The target is a DUF5329 domain-containing protein from Gammaproteobacteria, with the sequence: MTKYLAIILALYSTLLPPSLHANSPGKEIDHLINFVSSSECTFIRNDSEYSSSDAVKHMNKKYQYFSSKIYSAEEFIELSATKSTFSGKPYHIKCKNQPAQKSQSWLLNELARYREAVRLEAENTQPAEENKQKG

The starting binder is a nanobody, numbered sequentially along its chain: EVQLVESGGGLVQPGRSLTLSCAASGFDFRKYVMTWYRQAPGKQRELVAFIMGGFPDYADSVKGRFTISRDNAKNSIYLQMNSLRPEDTALYYCAAIKKAIVVRPSDIDYWGQGTQVTVSS

In silico complex, binder last:
Amino acid sequence: MTKYLAIILALYSTLLPPSLHANSPGKEIDHLINFVSSSECTFIRNDSEYSSSDAVKHMNKKYQYFSSKIYSAEEFIELSATKSTFSGKPYHIKCKNQPAQKSQSWLLNELARYREAVRLEAENTQPAEENKQKG
Amino acid sequence: EVQLVESGGGLVQPGRSLTLSCAASGFDFRKYVMTWYRQAPGKQRELVAFIMGGFPDYADSVKGRFTISRDNAKNSIYLQMNSLRPEDTALYYCAAIKKAIVVRPSDIDYWGQGTQVTVSS
Repeated sequence: MTKYLAIILALYSTLLPPSLHANSPGKEIDHLINFVSSSECTFIRNDSEYSSSDAVKHMNKKYQYFSSKIYSAEEFIELSATKSTFSGKPYHIKCKNQPAQKSQSWLLNELARYREAVRLEAENTQPAEENKQKG
Repeated sequence: EVQLVESGGGLVQPGRSLTLSCAASGFDFRKYVMTWYRQAPGKQRELVAFIMGGFPDYADSVKGRFTISRDNAKNSIYLQMNSLRPEDTALYYCAAIKKAIVVRPSDIDYWGQGTQVTVSS
């Protein structure tokens, strides 16, 4: 909830040209890390099960290592949260009452949801400025 | 010239410990994932451990017994091998890989010559 407010505030600085107001990959990545951290899911890596806090630690270590190659949330997901460096096996997540799924798909779905929420909030901050009925 | 020089191998009894060392030169050590591989007679070379920055990982067969570490000041990695078993008998190789999304032997940039570890009563 507070992350959406922070992103709304970042988009609210539209006094700058739109190209200078581009979304921050850092904010999207922070959202994904918090999404993992707050989950009550089991993370499966090399056939072993890990807590969400262990998964976050693992993701952050890979993020630090690949930071010079990560310019987008998609690159963060691919390089830090998709597959084992050791075995090449895809990471999986098992949430209560859901079948296991690839961590990559799970995170890409959340990224899409988050981007839509940010886009809709940007629309809500623009409608009053674009309402020609009141000038 | 790139060199990876392993040392510390030997003959030891089961349950004992050894420390392997690998000294690296001729490349930007900090930019590489450093690895240990091993090859037992008649078997394929297998990944034992790697260290990516400060982030280690291990084969299941050695977890809890082996520890990889890295000293960037000395351009060296180490493999502390505790509670050694006869199945740990192998030629141990240091190897380096720059692009390490997945550590595969076919993508290794540099291989060492290997150091023999023999675990026998």

All structures and binding outcomes described here are computational predictions, and none has been measured.

The first variant combines Y32N, F55V and D57L. In the parent, Y32 of CDR1 has no lasting target contact, while in CDR2 F55 rests against target K61 and D57 grazes target R45 and F86. The modelled interface deteriorates sharply. No reliable pose emerges, although valine may be too short to cover the lysine's aliphatic stem.

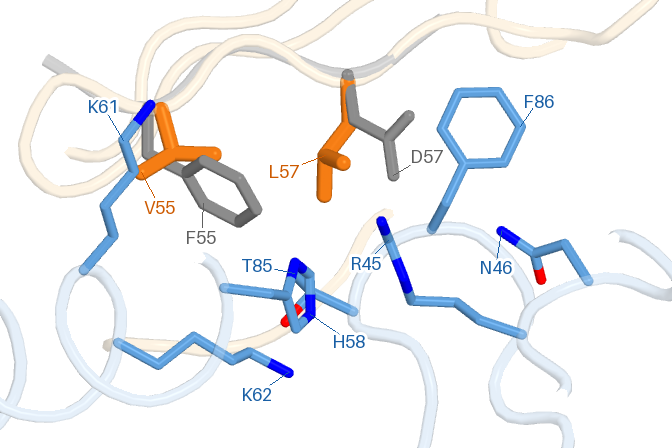
D57L and F55V are overlaid on the parent's pose near target R45, K61 and F86, with old side chains gray, new ones orange and target residues blue. These views use one predicted model apiece and draw its polar contacts as dashes; the text goes by what most predictions agree on, which may be fewer bonds.

Next come F50G, D57R and V103Y. Binder F50 lies against target T85 and F86, D57 skims target R45 and F86, and V103 of CDR3 shares a backbone hydrogen bond with T85. Predicted affinity is far lower, and the binder cannot be placed with confidence. Plausibly, glycine removes a packing surface while arginine brings like charge toward R45.

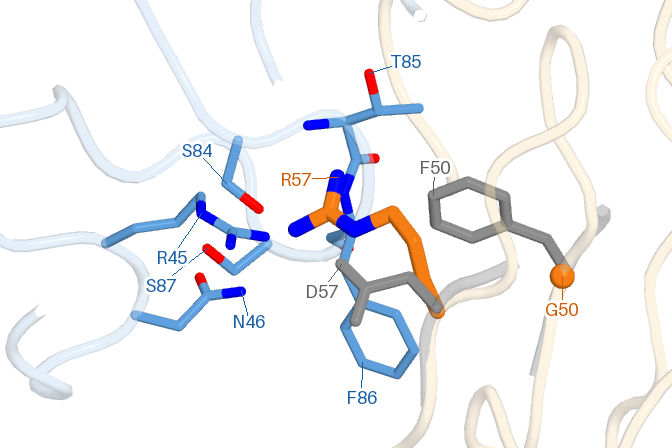
D57R and F50G are superimposed on the parent's pose beside target R45, T85 and F86.

Y58F and V102K alter a tyrosine at the edge of target F86 and a valine seated against target K83 and G88. The pair is predicted to destabilize the complex greatly. The new contacts are uncertain, but a lysine facing K83 could be repelled.

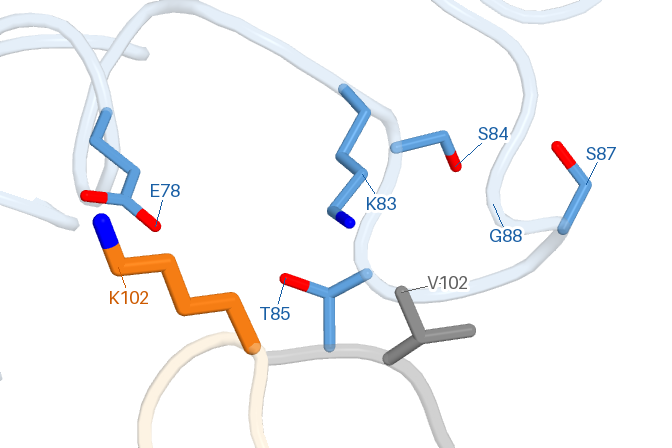
V102K is laid onto the parent's pose near target K83 and G88.

M52F accompanies I101H. Binder M52 contacts target Y65, while I101 meets target L79 and hydrogen-bonds through its backbone to target T85. The modelled interaction gets much weaker, leaving no dependable pose. A rigid ring may fit poorly in place of methionine, and histidine may be too polar for L79.

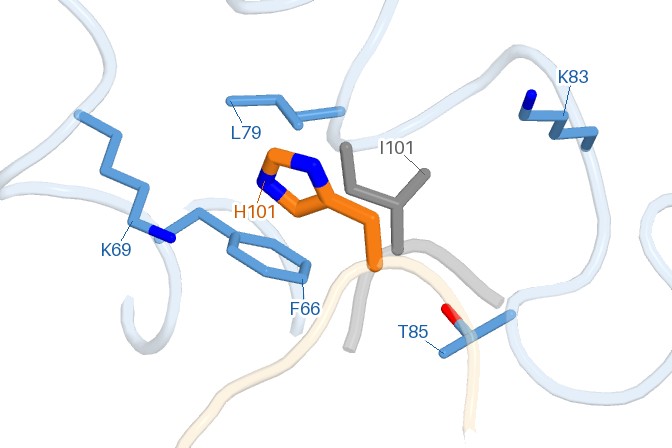
I101H is shown with target F66, L79 and T85.

Y32R, F50I and Y58I replace three aromatics, of which only F50 has substantial contacts, with target T85 and F86. This variant is expected to be a weaker binder. Its placement is unresolved, though isoleucine may not reproduce the broad face of F50.

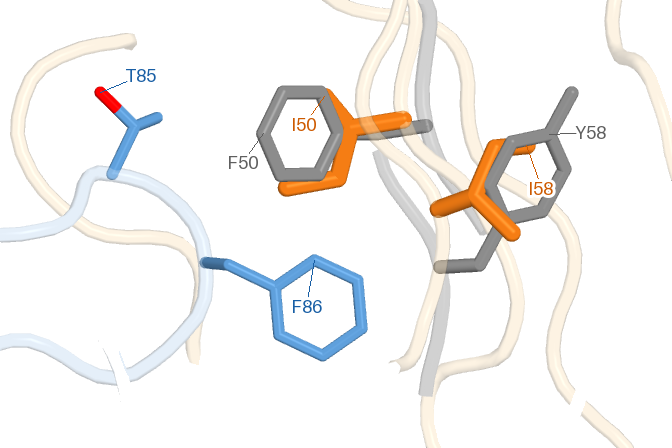
F50I and Y58I appear beside target T85 and F86.

G53L and Y58S change residues in marginal contact with target Y65 and F86, respectively. Predicted affinity is lower. With no trustworthy pose, crowding near Y65 after the loss of glycine is only a possibility.

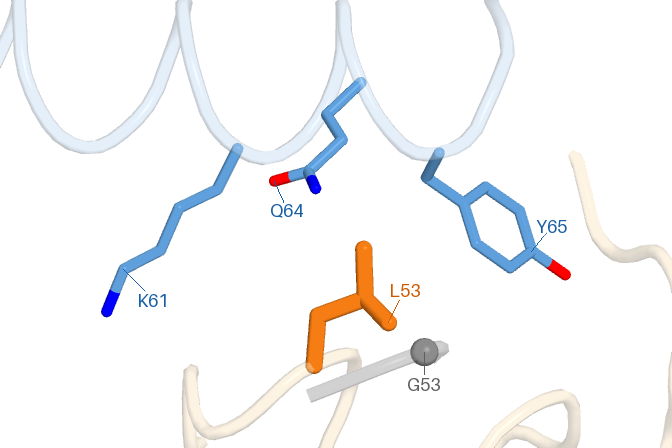
G53L is drawn with target K61, Q64 and Y65.

D57M, V102Y and V103I together alter the light contact with target R45 and F86, the packing against target K83 and G88, and the residue bonded to the backbone of target T85. The modelled interface deteriorates severely and has no well-defined arrangement. Tyrosine may be too bulky beside G88, although its effect is not isolated.

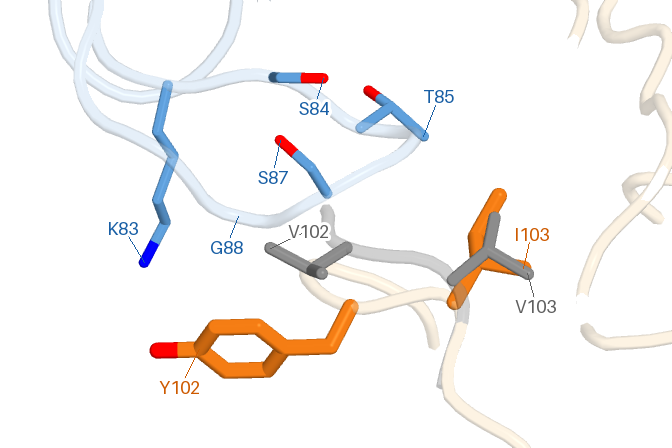
V102Y and V103I are overlaid on the parent's pose near target K83, T85 and G88.

Y58F returns with V103A, trimming the residues that brush target F86 and pair with the backbone of target T85. The result is expected to be a much weaker binder, and its pose is uncertain. Alanine can form the same backbone bond, so a branched side chain may help hold this stretch of CDR3 in shape.

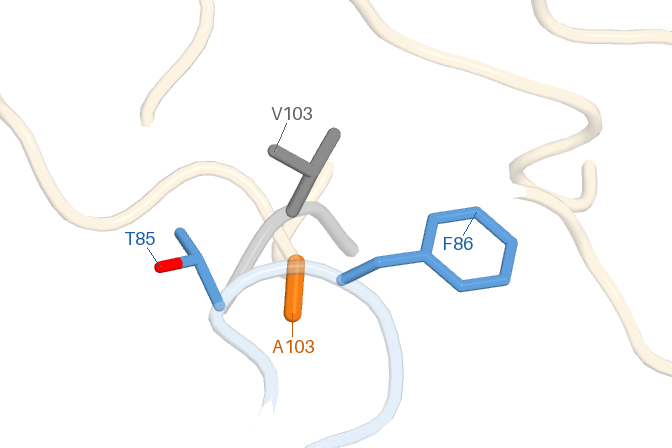
V103A is shown beside target T85 and F86.

F50S, F55Y and K99R follow. Binder F50 covers target T85 and F86, F55 meets target K61, and K99 just reaches target K69. The modelled interaction gets weaker, without a reliable pose. All three replacements of F50 have accompanied losses, suggesting that its ring matters, though none is made alone.

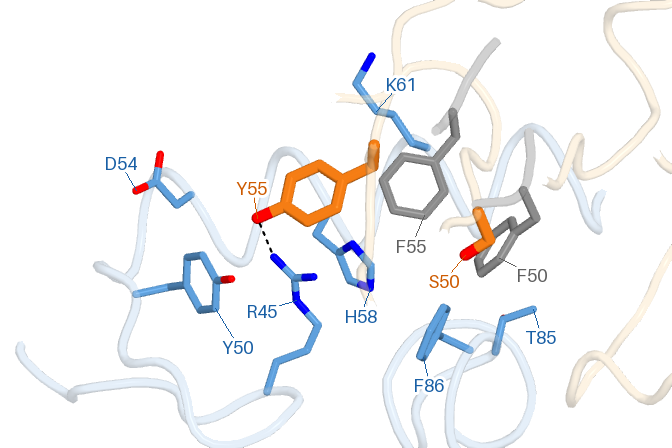
F55Y and F50S appear with target H58, K61, T85 and F86.

A100P and V103I are made in CDR3, still on the starting design. A100 lightly touches target F66 and T85, and V103 bonds to the T85 backbone. The modelled interface improves, and this variant becomes the parent. I103 keeps the bond and adds packing against T85, while P100 retains alanine's slight contacts. Neighboring K99 now lies against target Y65 and hydrogen-bonds to target S68. Proline may restrain the loop as isoleucine fills more space, but their contributions cannot be separated.

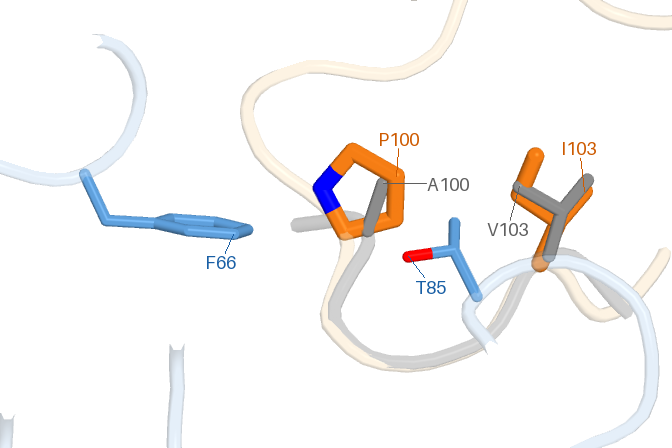
V103I and A100P are drawn with target F66 and T85.

In the new parent, M52V and P100S replace a methionine lying against target K62 and Y65 and the proline near target F66 and T85. Predicted affinity is far lower, and no convincing pose remains. Valine may lack the reach of methionine, and serine may loosen the loop.

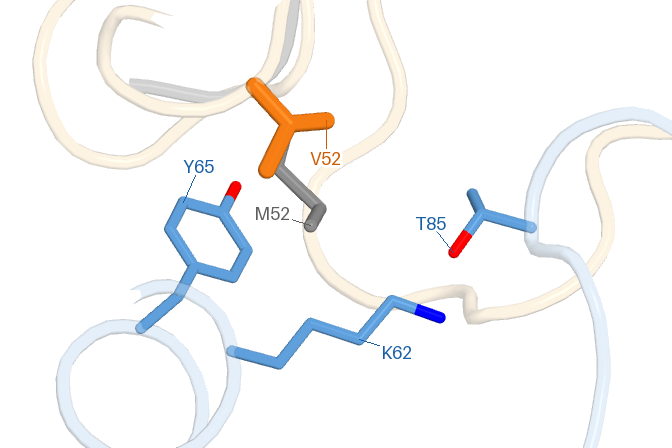
M52V is superimposed on the parent's pose near target K62 and Y65.

Y32I is paired with I101Y. Binder Y32 now grazes target Y65, while I101 still engages target L79 and T85. These substitutions are predicted to destabilize the complex. Y101 keeps both contacts, adds packing with target E78 and K83, and hydrogen-bonds to E78. However, I32 has no lasting contact, and binder K99 loses its interactions with target Y65 and S68. Accommodating the larger ring may displace the rest of CDR3.

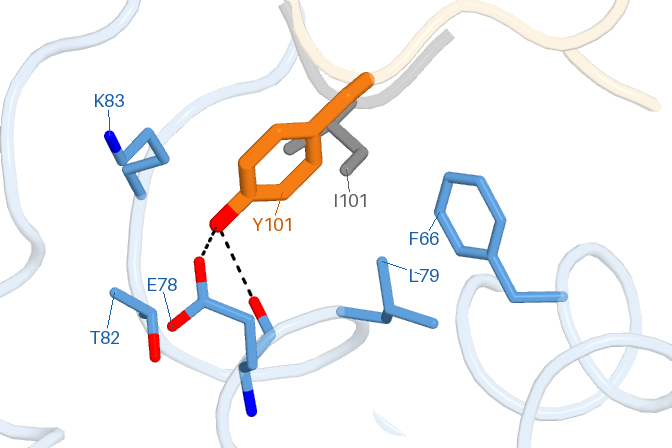
I101Y is shown among target E78, L79 and K83.

Y58F and K99I change the tyrosine bordering target F86 and a lysine that lies along target Y65, F66 and K69, with hydrogen bonds to S68 and K69. Predicted affinity is essentially unchanged, so the parent is retained. F58 remains peripheral, and I99 packs against F66 and K69 without either bond. Nonpolar contact may compensate for those bonds. The apparent tolerance of Y58F also points toward V102K and V103A as the causes of their earlier losses.

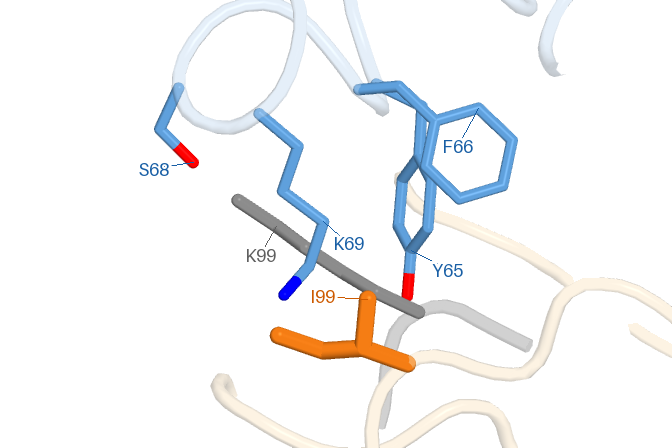
K99I appears with target Y65, F66, S68 and K69.

Y32T, A59S and I101M affect, in order, a slight contact with target Y65, packing against target F86, and the contacts with target L79 and T85. The modelled interaction gets weaker. T32 and S59 preserve their predecessors' contacts, and M101 still meets L79, but its backbone bond to T85 disappears, as does the bond from binder K99 to target S68. Flexible methionine may position the loop less well than isoleucine.

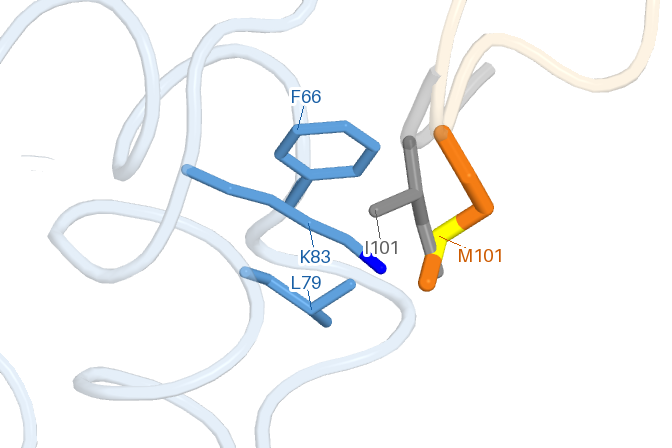
I101M is drawn beside target F66, L79 and K83.

F55L and I101F replace a ring now resting on target H58 and K61 and the isoleucine at target L79 and T85. This variant is expected to be a weaker binder. L55 retains only K61, whereas F101 keeps the old contacts and extends to target E78 and K83. The contacts do not clearly explain the loss, though an aromatic at 101 again brings extra packing without overall benefit.

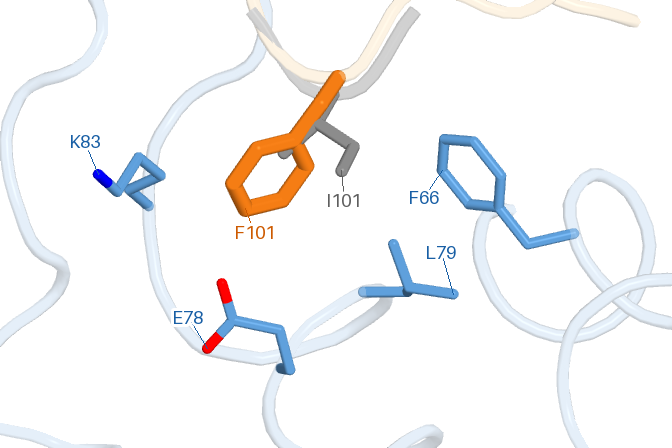
I101F is shown with target E78, L79 and K83.

F55L is then combined with P56T and S106E. F55 contacts target H58 and K61, while neither P56 nor S106 has a lasting target contact. The modelled interface improves greatly, and all three substitutions are carried forward. L55 fits against target H58, K61 and K62, the backbone of binder G54 hydrogen-bonds to K61, and binder K99 bonds to the backbone of target Y65. T56 and E106 make no steady contact. Replacing proline may let CDR2 settle against the helix, and glutamate may complement the lysine-rich surface from a distance, but neither effect is isolated.

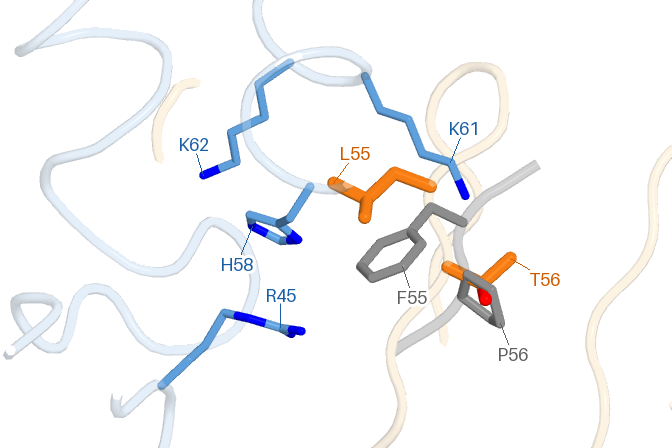
F55L and P56T appear near target H58, K61 and K62.

G53R and P100L enlarge two residues that skim target Y65 in this parent, with P100 also bordering target F66. Predicted affinity is lower. Both new side chains pack against Y65, but binder K99 loses its packing and hydrogen bond there, and I101 loses its backbone bond to target T85. The added bulk probably competes with existing contacts, and losing proline may also reshape CDR3.

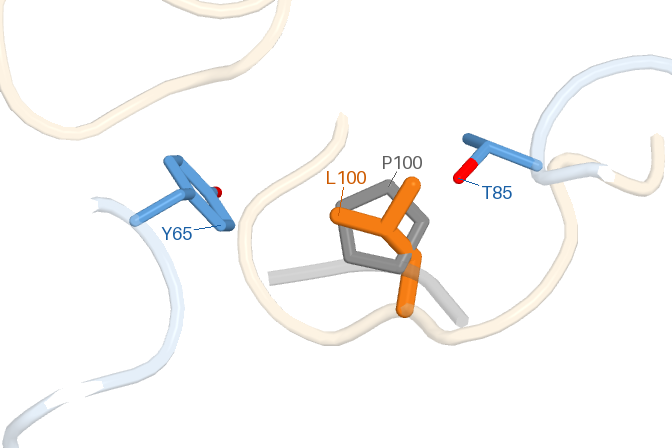
P100L is drawn with target Y65 and T85.

The best design overall carries F55L, P56T, A100P, V103I and S106E. It is expected to be a far stronger binder than the start, although confidence in its modelled interface is moderate. Its sequence is: EVQLVESGGGLVQPGRSLTLSCAASGFDFRKYVMTWYRQAPGKQRELVAFIMGGLTDYADSVKGRFTISRDNAKNSIYLQMNSLRPEDTALYYCAAIKKPIVIRPEDIDYWGQGTQVTVSS

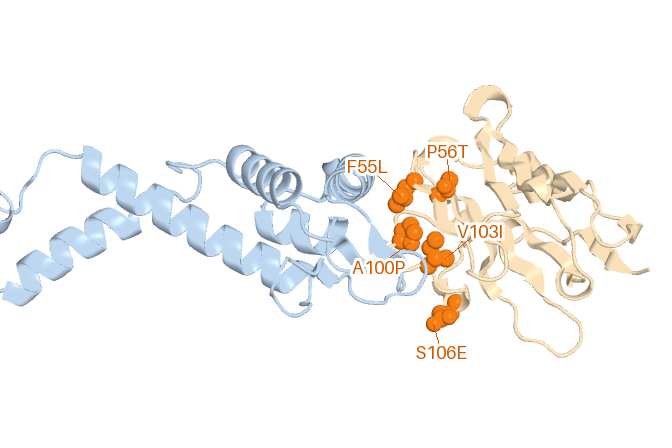
The whole final complex shows the target in pale blue and the binder in pale orange, with side chains that differ from the start as orange spheres.

The predictions favor a binder that covers both the target's K83–G88 loop and its nearby helical surface with closely fitted, mostly nonpolar side chains. At the loop, binder L47, F50 and A59 surround target F86, with an aromatic preferred at 50. Binder D57 also meets F86, and forms a salt bridge with target R45 and a hydrogen bond to target N46. Branched aliphatic residues suit CDR3: I101 rests on target L79, V102 on K83 and G88, and I103 on T85, with the backbones of 101 and 103 both bonding to T85.

Along the helix, the models favor binder V33 and M52 against target Y65, and L55 against target H58, K61 and K62 when accompanied by T56 and E106. Binder G54 and K99 add hydrogen bonds, although 99 appears to tolerate isoleucine, and proline at 100 is favored together with I103. Since every variant combines substitutions, the cautions are inferences: avoid shrinking binder 50 or 103, replacing M52, enlarging G53, placing positive charge or bulk at 102, or exchanging I101 for a ring or methionine. Extra contacts at one position bring no predicted gain here when neighboring hydrogen bonds are lost.